# Varying a minibinder against an actinomycete Hsp90 activator homologue

The target was an Actinomycetes protein containing an Activator of Hsp90 ATPase homologue 1/2-like C-terminal domain.

Target sequence: MASTPDVAKSVTVEATIEQAFAIFAGRPIEWWPESHVFVKDRQAITIEPFVGGRYFERGADGEEIAWGTITEWDPPKRLVMTWRVGPYWQPIFDDEKASFIKVDFEVVGPATTKVTLTHADLHRHGEIAEGIHKALDGPSPGETLEKYAGVVERHVPKAA

Starting sequence of the 63-residue minibinder: EVLLEYDPREKFFEILIGYEDPNGEPRYAFMQFLAPSEEGRDEVMREAENLYRRILDYLERRR

The predicted pose of the binder on its target:
């Protein structure tokens, strides 16, 4: 059960910890892969900034589909949510079978932050856990974080 | 407080929601909605106000 290891990917961004957190939580539509979508004509991706809040997408017709529920909200250092999405972007509707996304922000310099995204507790997916681990251990989560880093660079002025 | 602006170049609404946490510290939430024009501004504002209300409800429960 607990033998399925976590998958962690990191990126370092030239931003204060507050800026890095705010862009991660506030601008996911700018860096989240466009092909990873449930709704038609996706307009928004929102992370509600409180425990019990939703991580969800919204379509132009008003359809909302949640990808998870916030379980920790500790700005600017950490957020944790359940992750109810499978490795090929298919829904998992049962929170007891959902894994977790844990995002940790660490100061590593005066205006430099390390952001680590961890897919944790993959065993909760049951029989497909090893397949999910293999998919997540590939390049895709790291490529998404590089897009996030590009958004940070675009929105954060250079340190003086 | 909820501030909403439209970016016609990037084609999205940007929303800034300002509130106070339980310690009186200013906090901000940010939303973005892709849109080809300002049509639908009222609907986007309502969604932003809904999130603002949810934040305030959460904070009231924690007081």
């Amino acid at each position: 059960m607990a033998s399925t290891p976590d998958v962690a990917k990191s990126v370092t961004v030239e931003a204060t910890i507050e800026q890095a957190f705010a862009i991660f939580a506030g601008r996911p539509i700018e860096w989240w892969p466009e092909s990873h979508v449930f709704v038609k004509d996706r307009q928004a991706i929102t992370i509600e900034p409180f425990v019990g809040g939703r991580y969800f997408e919204r379509g132009a017709d008003g359809e909302e589909i949640a990808w998870g529920t916030i379980t920790e909200w500790d700005p600017p250092k950490r957020l944790v949510m359940t992750w109810r999405v499978g490795p090929y972007w298919q829904p998992i509707f049962d929170d007891e079978k959902a894994s977790f996304i844990k995002v940790d922000f660490e100061v590593v310099g005066p205006a430099t932050t390390k952001v680590t995204l961890t897919h944790a507790d993959l065993h909760r997916h049951g029989e497909i856990a090893e397949g999910i681990h293999k998919a997540l251990d590939g390049p895709s989560p790291g490529e998404t974080l590089e897009k996030y880093a590009g958004v940070v660079e675009r929105h954060v002025p250079k340190a003086a | 407080e909820v501030l909403l602006e439209y970016d016609p170049r990037e084609k999205f609404f940007e929303i800034l929601i300002g509130y106070e946490d339980p310690n009186g510290e200013p906090r901000y939430a940010f939303m973005q909605f892709l849109a080809p024009s300002e049509e639908g501004r009222d609907e986007v504002m309502r969604e932003a106000e809904n999130l603002y209300r949810r934040i305030l409800d959460y904070l009231e429960r924690r007081r």

The site ran from a helical stretch of the target (Gly26, Arg27, Ile29, Glu30), across strands bearing Gln43, Ala44, Phe56 and Arg58, to a loop containing Glu48, Pro49 and Phe50. The binder met it mainly with its third strand and its helix.

All structures and outcomes here were computed, not measured. Each trial altered the best design so far, called the template, and was compared with it.

## Trial 1: F30S and L34Y

Both changes lay in the binder's third strand. Phe30 rested against target Gly26 and Arg27, while Leu34 touched target Ile29 and Gln43 and shared a backbone-to-backbone hydrogen bond with the latter. Introduced into the template, the pair produced essentially no net change in predicted binding and was not kept.

Ser30 hydrogen-bonded to the backbone of target Gly26, and Tyr34 preserved leucine's contacts with added backbone bonding to Gln43. Nearby, binder Gln32 traded target Ile29 and Glu30 for Gly26. Gains and losses may have cancelled.

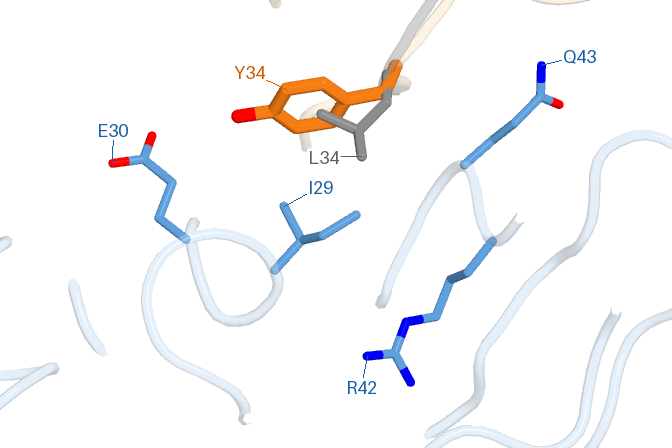
L34Y beside target Ile29, Glu30, Arg42 and Gln43, with the old side chain gray, the new one orange and target residues blue. The close-ups each come from a single predicted structure, whose polar contacts are dashed; only those that persist from model to model count as bonds in the text.

## Trial 2: E47F

Glu47, on the binder's helix, lay against target Arg58 and formed a salt bridge with it, but also sat near the like charge of target Glu64. With E47F in place, the target was predicted to be engaged better than by the template, and this variant became the new template.

Phe47 packed against target Phe56 and Arg58. Binder Met31 also reached target Thr46, and binder Phe33 reached Gln43 and Arg58, although binder Glu14 lost its salt bridge to target Arg27. A ring can lie against both aromatic and arginine side chains, and this packing, with relief from charge repulsion, probably outweighed the lost ion pairs.

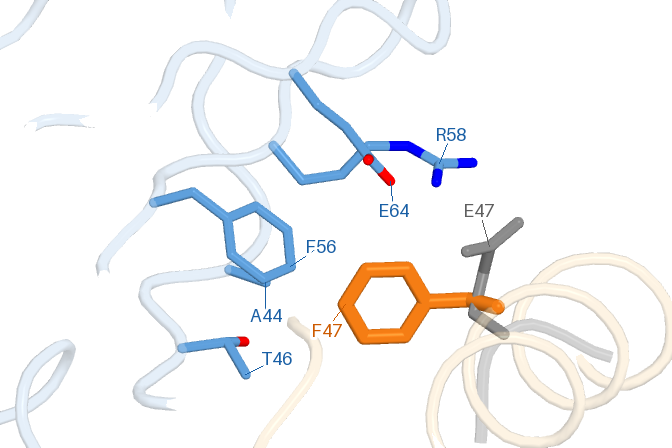
E47F with target Ala44, Thr46, Phe56, Arg58 and Glu64.

## Trial 3: Q32F and I55L

In the binder's third strand, Gln32 touched target Arg27, Ile29 and Glu30, hydrogen-bonding to the last. On its helix, Ile55 met target Pro49 and Phe50. Bearing Q32F and I55L, the binder was predicted to bind less strongly, so the template stood.

Phe32 touched only target Gly26 and Arg27, which binder Phe30 no longer reached, and Leu55 kept only Phe50. The missing hydrogen bond or the altered fit at the loop could have been responsible, but the changes were not separated.

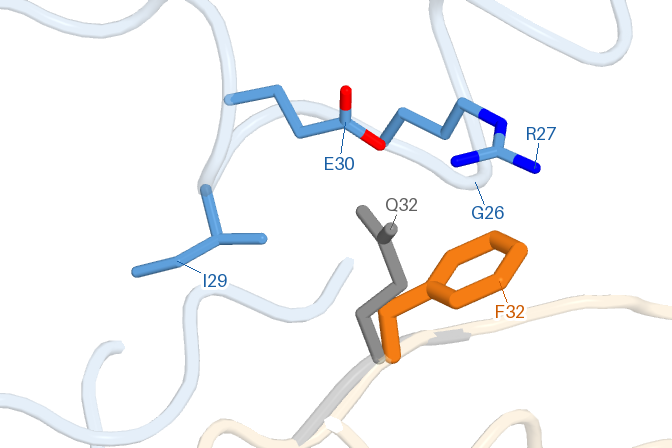
Q32F with target Gly26, Arg27, Ile29 and Glu30.

## Trial 4: R62N

Arg62, near the end of the binder's helix, had no lasting contact with the target. What R62N did, basically, was leave predicted binding as it was, and it was not adopted. Asn62 made no steady contact either, which likely explains the indifference.

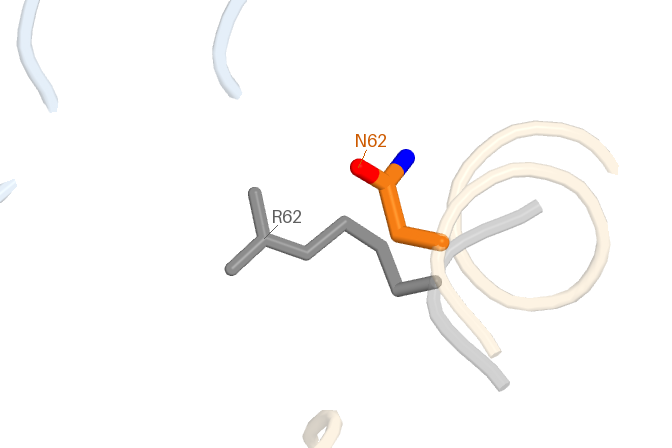
R62N, with no target residue near enough to draw.

## Trial 5: L51I and L59V

On the binder's helix, Leu51 lay against target Glu48 and Phe56, whereas Leu59 had no regular partner on the target. The effect of L51I and L59V on predicted binding was favorable, and both entered the template.

Ile51 only grazed target Thr46, Glu48, Arg54 and Phe56, and Val59 stayed out of steady contact. These contacts do not explain the gain, and neither change can be credited alone.

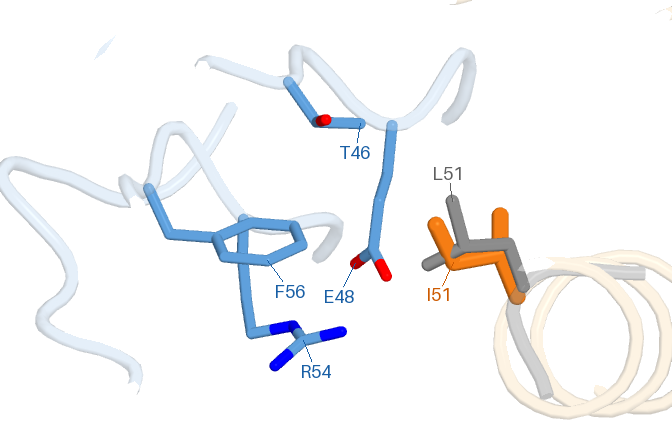
L51I with target Thr46, Glu48, Arg54 and Phe56.

## Trial 6: F33Y

Phe33, in the binder's third strand, nestled against target Gln43, Ala44 and Arg58. Set against the template, F33Y was about equivalent in predicted binding and was left out.

Tyr33 kept that packing and hydrogen-bonded to Gln43 and Arg58, while binder Leu34 lost part of its backbone bonding to Gln43. New hydrogen bonds often bring little because they replace bonds to water, and here the neighboring loss may also have offset them.

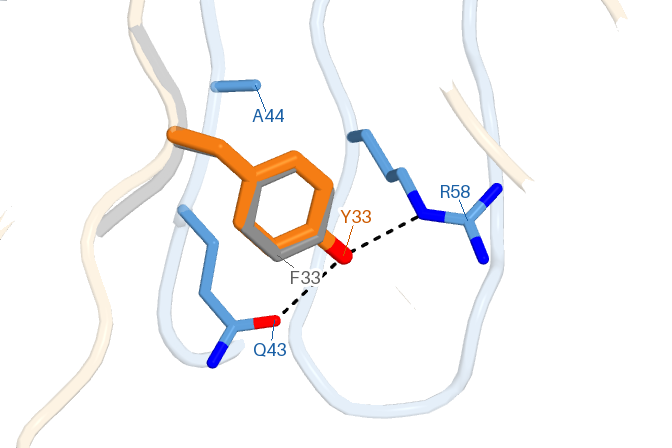
F33Y with target Gln43, Ala44 and Arg58.

## Trial 7: Q32G

This change removed the side chain of binder Gln32, which contacted target Arg27 and Ile29 and hydrogen-bonded to Glu30. Introduced into the template, Q32G produced a loss in predicted binding and was discarded.

Gly32 merely brushed target Gly26, Ile29, Gln43 and Ala44. The glutamine's packing and hydrogen bond were probably useful, and glycine's flexibility may also have loosened the strand.

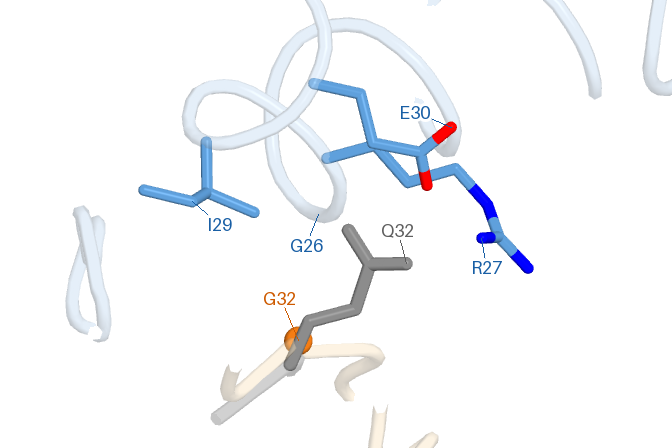
Q32G with target Gly26, Arg27, Ile29 and Glu30.

## Trial 8: Q32Y and R54Y

Binder Gln32 faced target Arg27, Ile29 and Glu30. Binder Arg54, on the helix, formed a salt bridge with target Glu48 and touched Phe50 and the target's own, like-charged Arg54. With Q32Y and R54Y in place, the target was predicted to be engaged far worse than by the template, which was retained.

The variant could not be placed reliably on the target, so its contacts are unknown. Losing polar interactions at both ends of the site is a plausible cause, though each change's share is unclear.

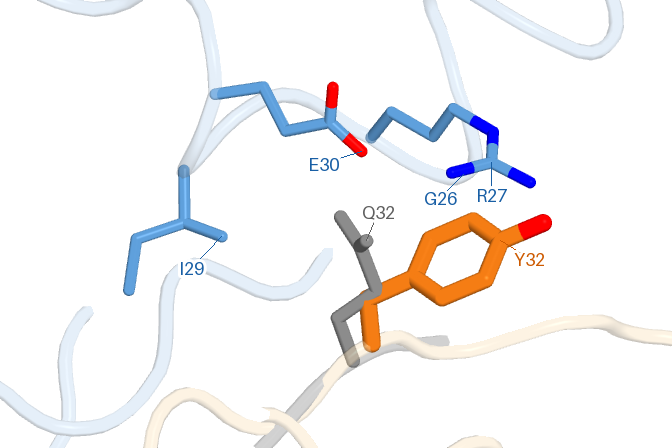
Q32Y, laid onto the template's pose, with target Gly26, Arg27, Ile29 and Glu30.

## Trial 9: Y58L

Tyr58, late in the binder's helix, leaned on target Phe50. Bearing the Y58L substitution, the binder was expected to bind less strongly, and the change was dropped.

Leu58 still touched Phe50, so the partner was unchanged. A smaller, branched side chain may cover that ring less effectively than another ring does.

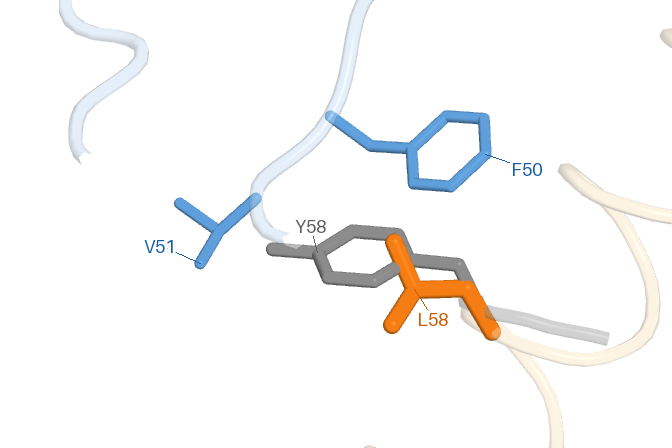
Y58L with target Phe50 and Val51.

## Trial 10: F33Y and R62N

This trial combined changes at binder Phe33, which touched target Gln43, Ala44 and Arg58, and binder Arg62, which lacked a steady partner. What the pair did, basically, was leave computed binding where it was. Neither was carried forward.

Tyr33 again hydrogen-bonded to Gln43 and Arg58, binder Leu34 again lost some bonding to Gln43, and Asn62 remained unengaged. The two individually neutral changes appeared to act independently.

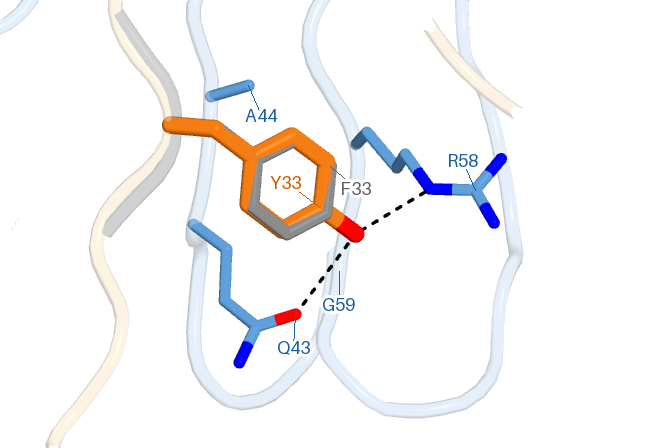
F33Y with target Gln43, Ala44, Arg58 and Gly59.

## Trial 11: L34Y

Binder Leu34, now changed alone, packed against target Ile29 and Gln43 and hydrogen-bonded to Gln43 through the backbone. The effect of L34Y on predicted binding was neutral, and the template kept leucine.

Tyr34 reproduced the same contacts. Backbone hydrogen bonds need no particular side chain, which may account for the tolerance.

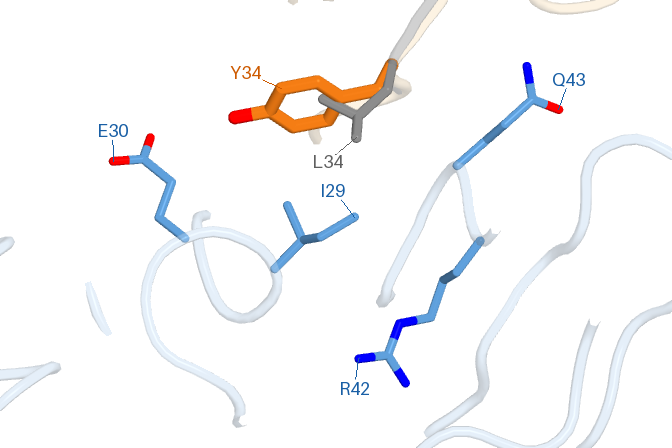
L34Y with target Ile29, Glu30, Arg42 and Gln43.

## Trial 12: E1G

Glu1 opened the binder's first strand and had no persistent contact with the target. Compared with the template, E1G was stronger in predicted binding, and the variant took over as template.

Gly1 had no such contact either, so the interface offers no explanation. An indirect effect of removing a negative charge is possible but speculative.

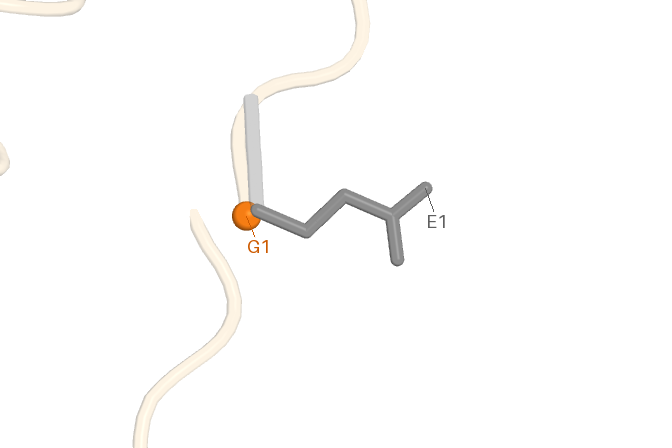
E1G, with no target residue near enough to draw.

## Trial 13: Y58F

This change took the hydroxyl off binder Tyr58, the helix residue resting on target Phe50. Introduced into the template, Y58F produced no appreciable change in predicted binding and was not kept.

Phe58 packed against Phe50 as well. Read alongside Y58L, this suggests that the aromatic ring mattered and the hydroxyl was dispensable.

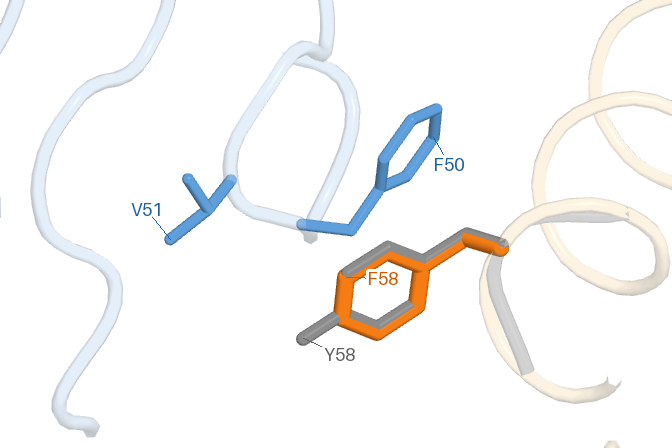
Y58F with target Phe50 and Val51.

## Trial 14: F33N

A small polar amide replaced the ring of binder Phe33, which lay against target Gln43, Ala44 and Arg58. With F33N in place, modelled engagement of the target was worse than with the template, so phenylalanine stayed.

Asn33 only skimmed Gln43 and Ala44 and missed Arg58. Binder Leu34 lost some bonding to Gln43, while binder Phe47 picked up target Thr46. Because the neutral F33Y caused the same loss at Leu34, the missing ring is the likelier cause.

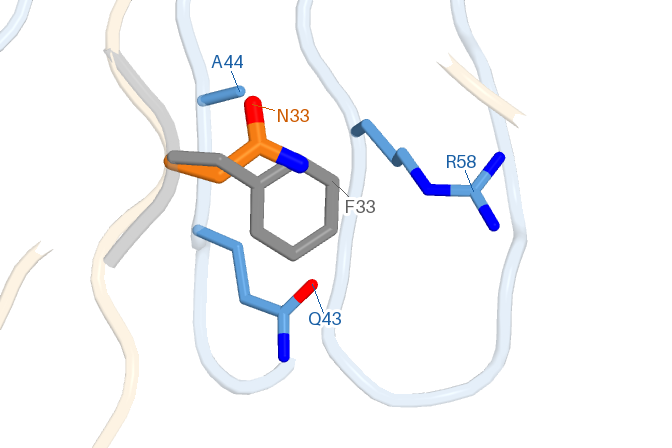
F33N with target Gln43, Ala44 and Arg58.

## Trial 15: E43W and Y58L

On the binder's helix, Glu43 formed a salt bridge with target Arg58, and Tyr58 met target Phe50. Bearing E43W and Y58L, the binder was predicted to bind far less strongly, and both were rejected.

No dependable bound arrangement emerged from which to read contacts. Y58L alone had been less damaging, so E43W probably added to the loss, whether by removing the salt bridge or by introducing bulk.

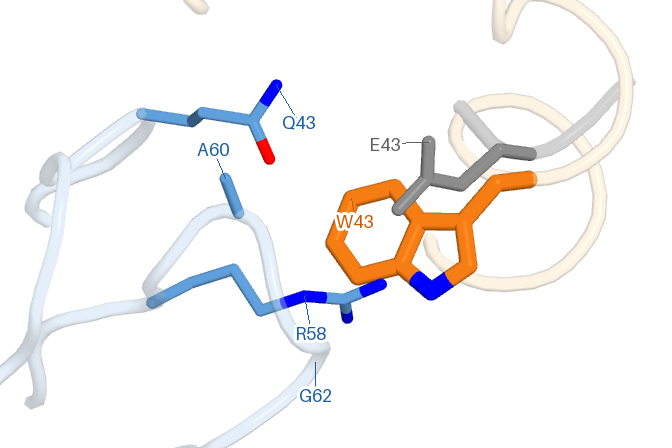
E43W, laid onto the template's pose, with target Gln43, Arg58, Ala60 and Gly62.

## Trial 16: R54D

This change reversed the charge of binder Arg54, which paired with target Glu48 and lay against target Phe50 and Arg54. What R54D did was sharply reduce predicted binding, and the template stood.

Asp54 still touched Phe50 and formed a salt bridge with target Arg54, but now sat near the negative Glu48. Binder Leu34 also lost some bonding to target Gln43. Turning attraction to Glu48 into repulsion apparently cost much more than the new ion pair returned.

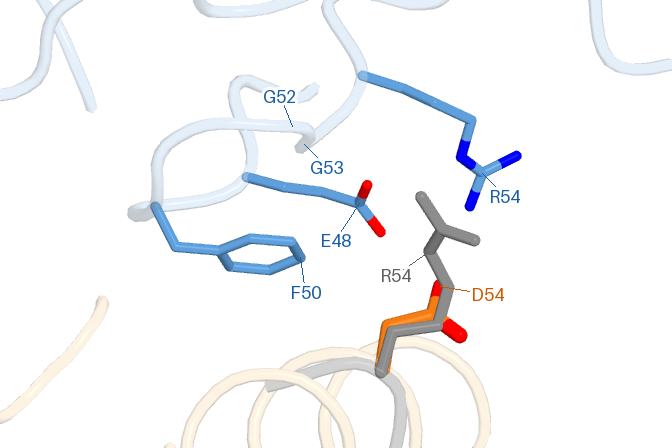
R54D with target Glu48, Phe50, Gly52, Gly53 and Arg54.

## Trial 17: L34F

Phenylalanine replaced binder Leu34, the strand residue touching target Ile29 and bonded through the backbone to target Gln43. The effect of L34F on computed binding was neutral, and it was not adopted.

Phe34 held the same contacts, as tyrosine had. This position seemed to accept various large side chains while the backbone stayed paired.

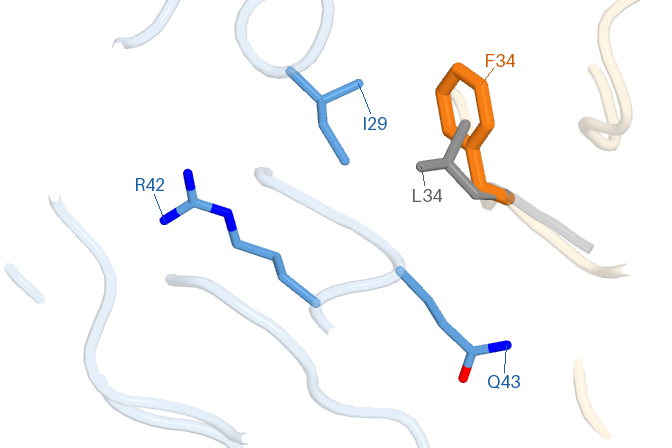
L34F with target Ile29, Arg42 and Gln43.

## Trial 18: F12I

Phe12, in the binder's second strand, made only glancing contact with target Arg27. Against the template, F12I was roughly equivalent in predicted binding and was set aside.

Ile12 lightly touched target Ile29 instead. The position was probably too peripheral for either side chain to contribute much.

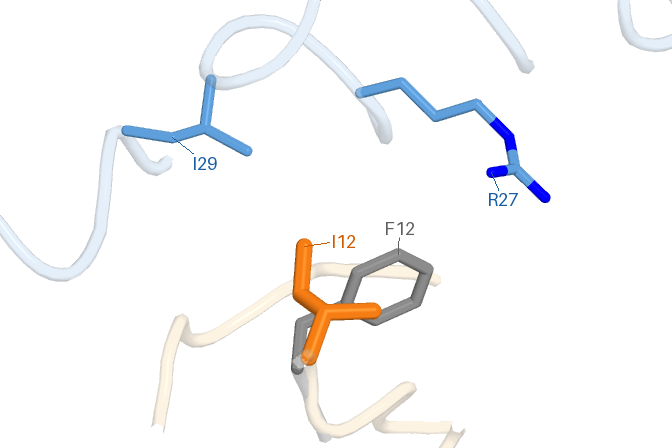
F12I with target Arg27 and Ile29.

## The resulting design

The best design carried E1G, E47F, L51I and L59V. It was predicted to bind far better than the start, with a confidently modelled interface.

Final sequence: GVLLEYDPREKFFEILIGYEDPNGEPRYAFMQFLAPSEEGRDEVMRFAENIYRRILDYVERRR

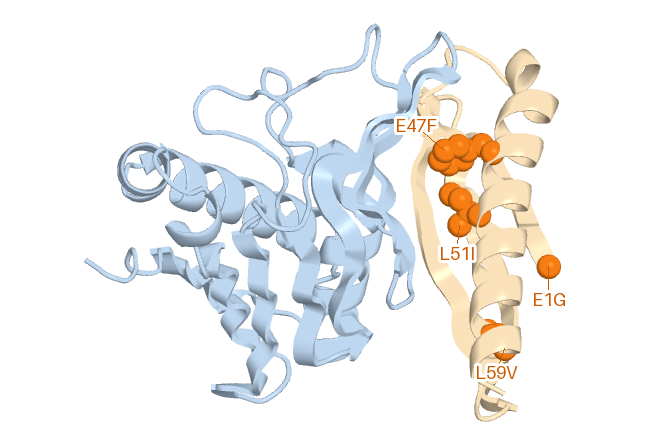
The whole final complex, with the target pale blue, the binder pale orange and side chains that differ from the start as orange spheres.

## What this target wants from a binder

Along the binder's third strand, the predictions favor glutamine at 32, reaching target Glu30, and an aromatic ring at 33, covering target Gln43, Ala44 and Arg58. Position 34 pairs its backbone with target Gln43 and accepts leucine, phenylalanine or tyrosine.

Along the binder's helix, they favor phenylalanine over glutamate at 47, against target Phe56 and Arg58, and probably glutamate at 43 to pair with that arginine. At the target's loop, they favor binder arginine at 54 opposite Glu48 and tyrosine or phenylalanine at 58 against Phe50, with binder Ile55 packing alongside. Binder Ile51 and Val59 together, and Gly1, are also favored, for reasons the contacts do not reveal.

The predictions argue against glycine at binder position 32, asparagine at 33, aspartate at 54 and leucine at 58. Aromatic residues at 32, 43 and 54 also warrant caution, although each was tried only alongside another change.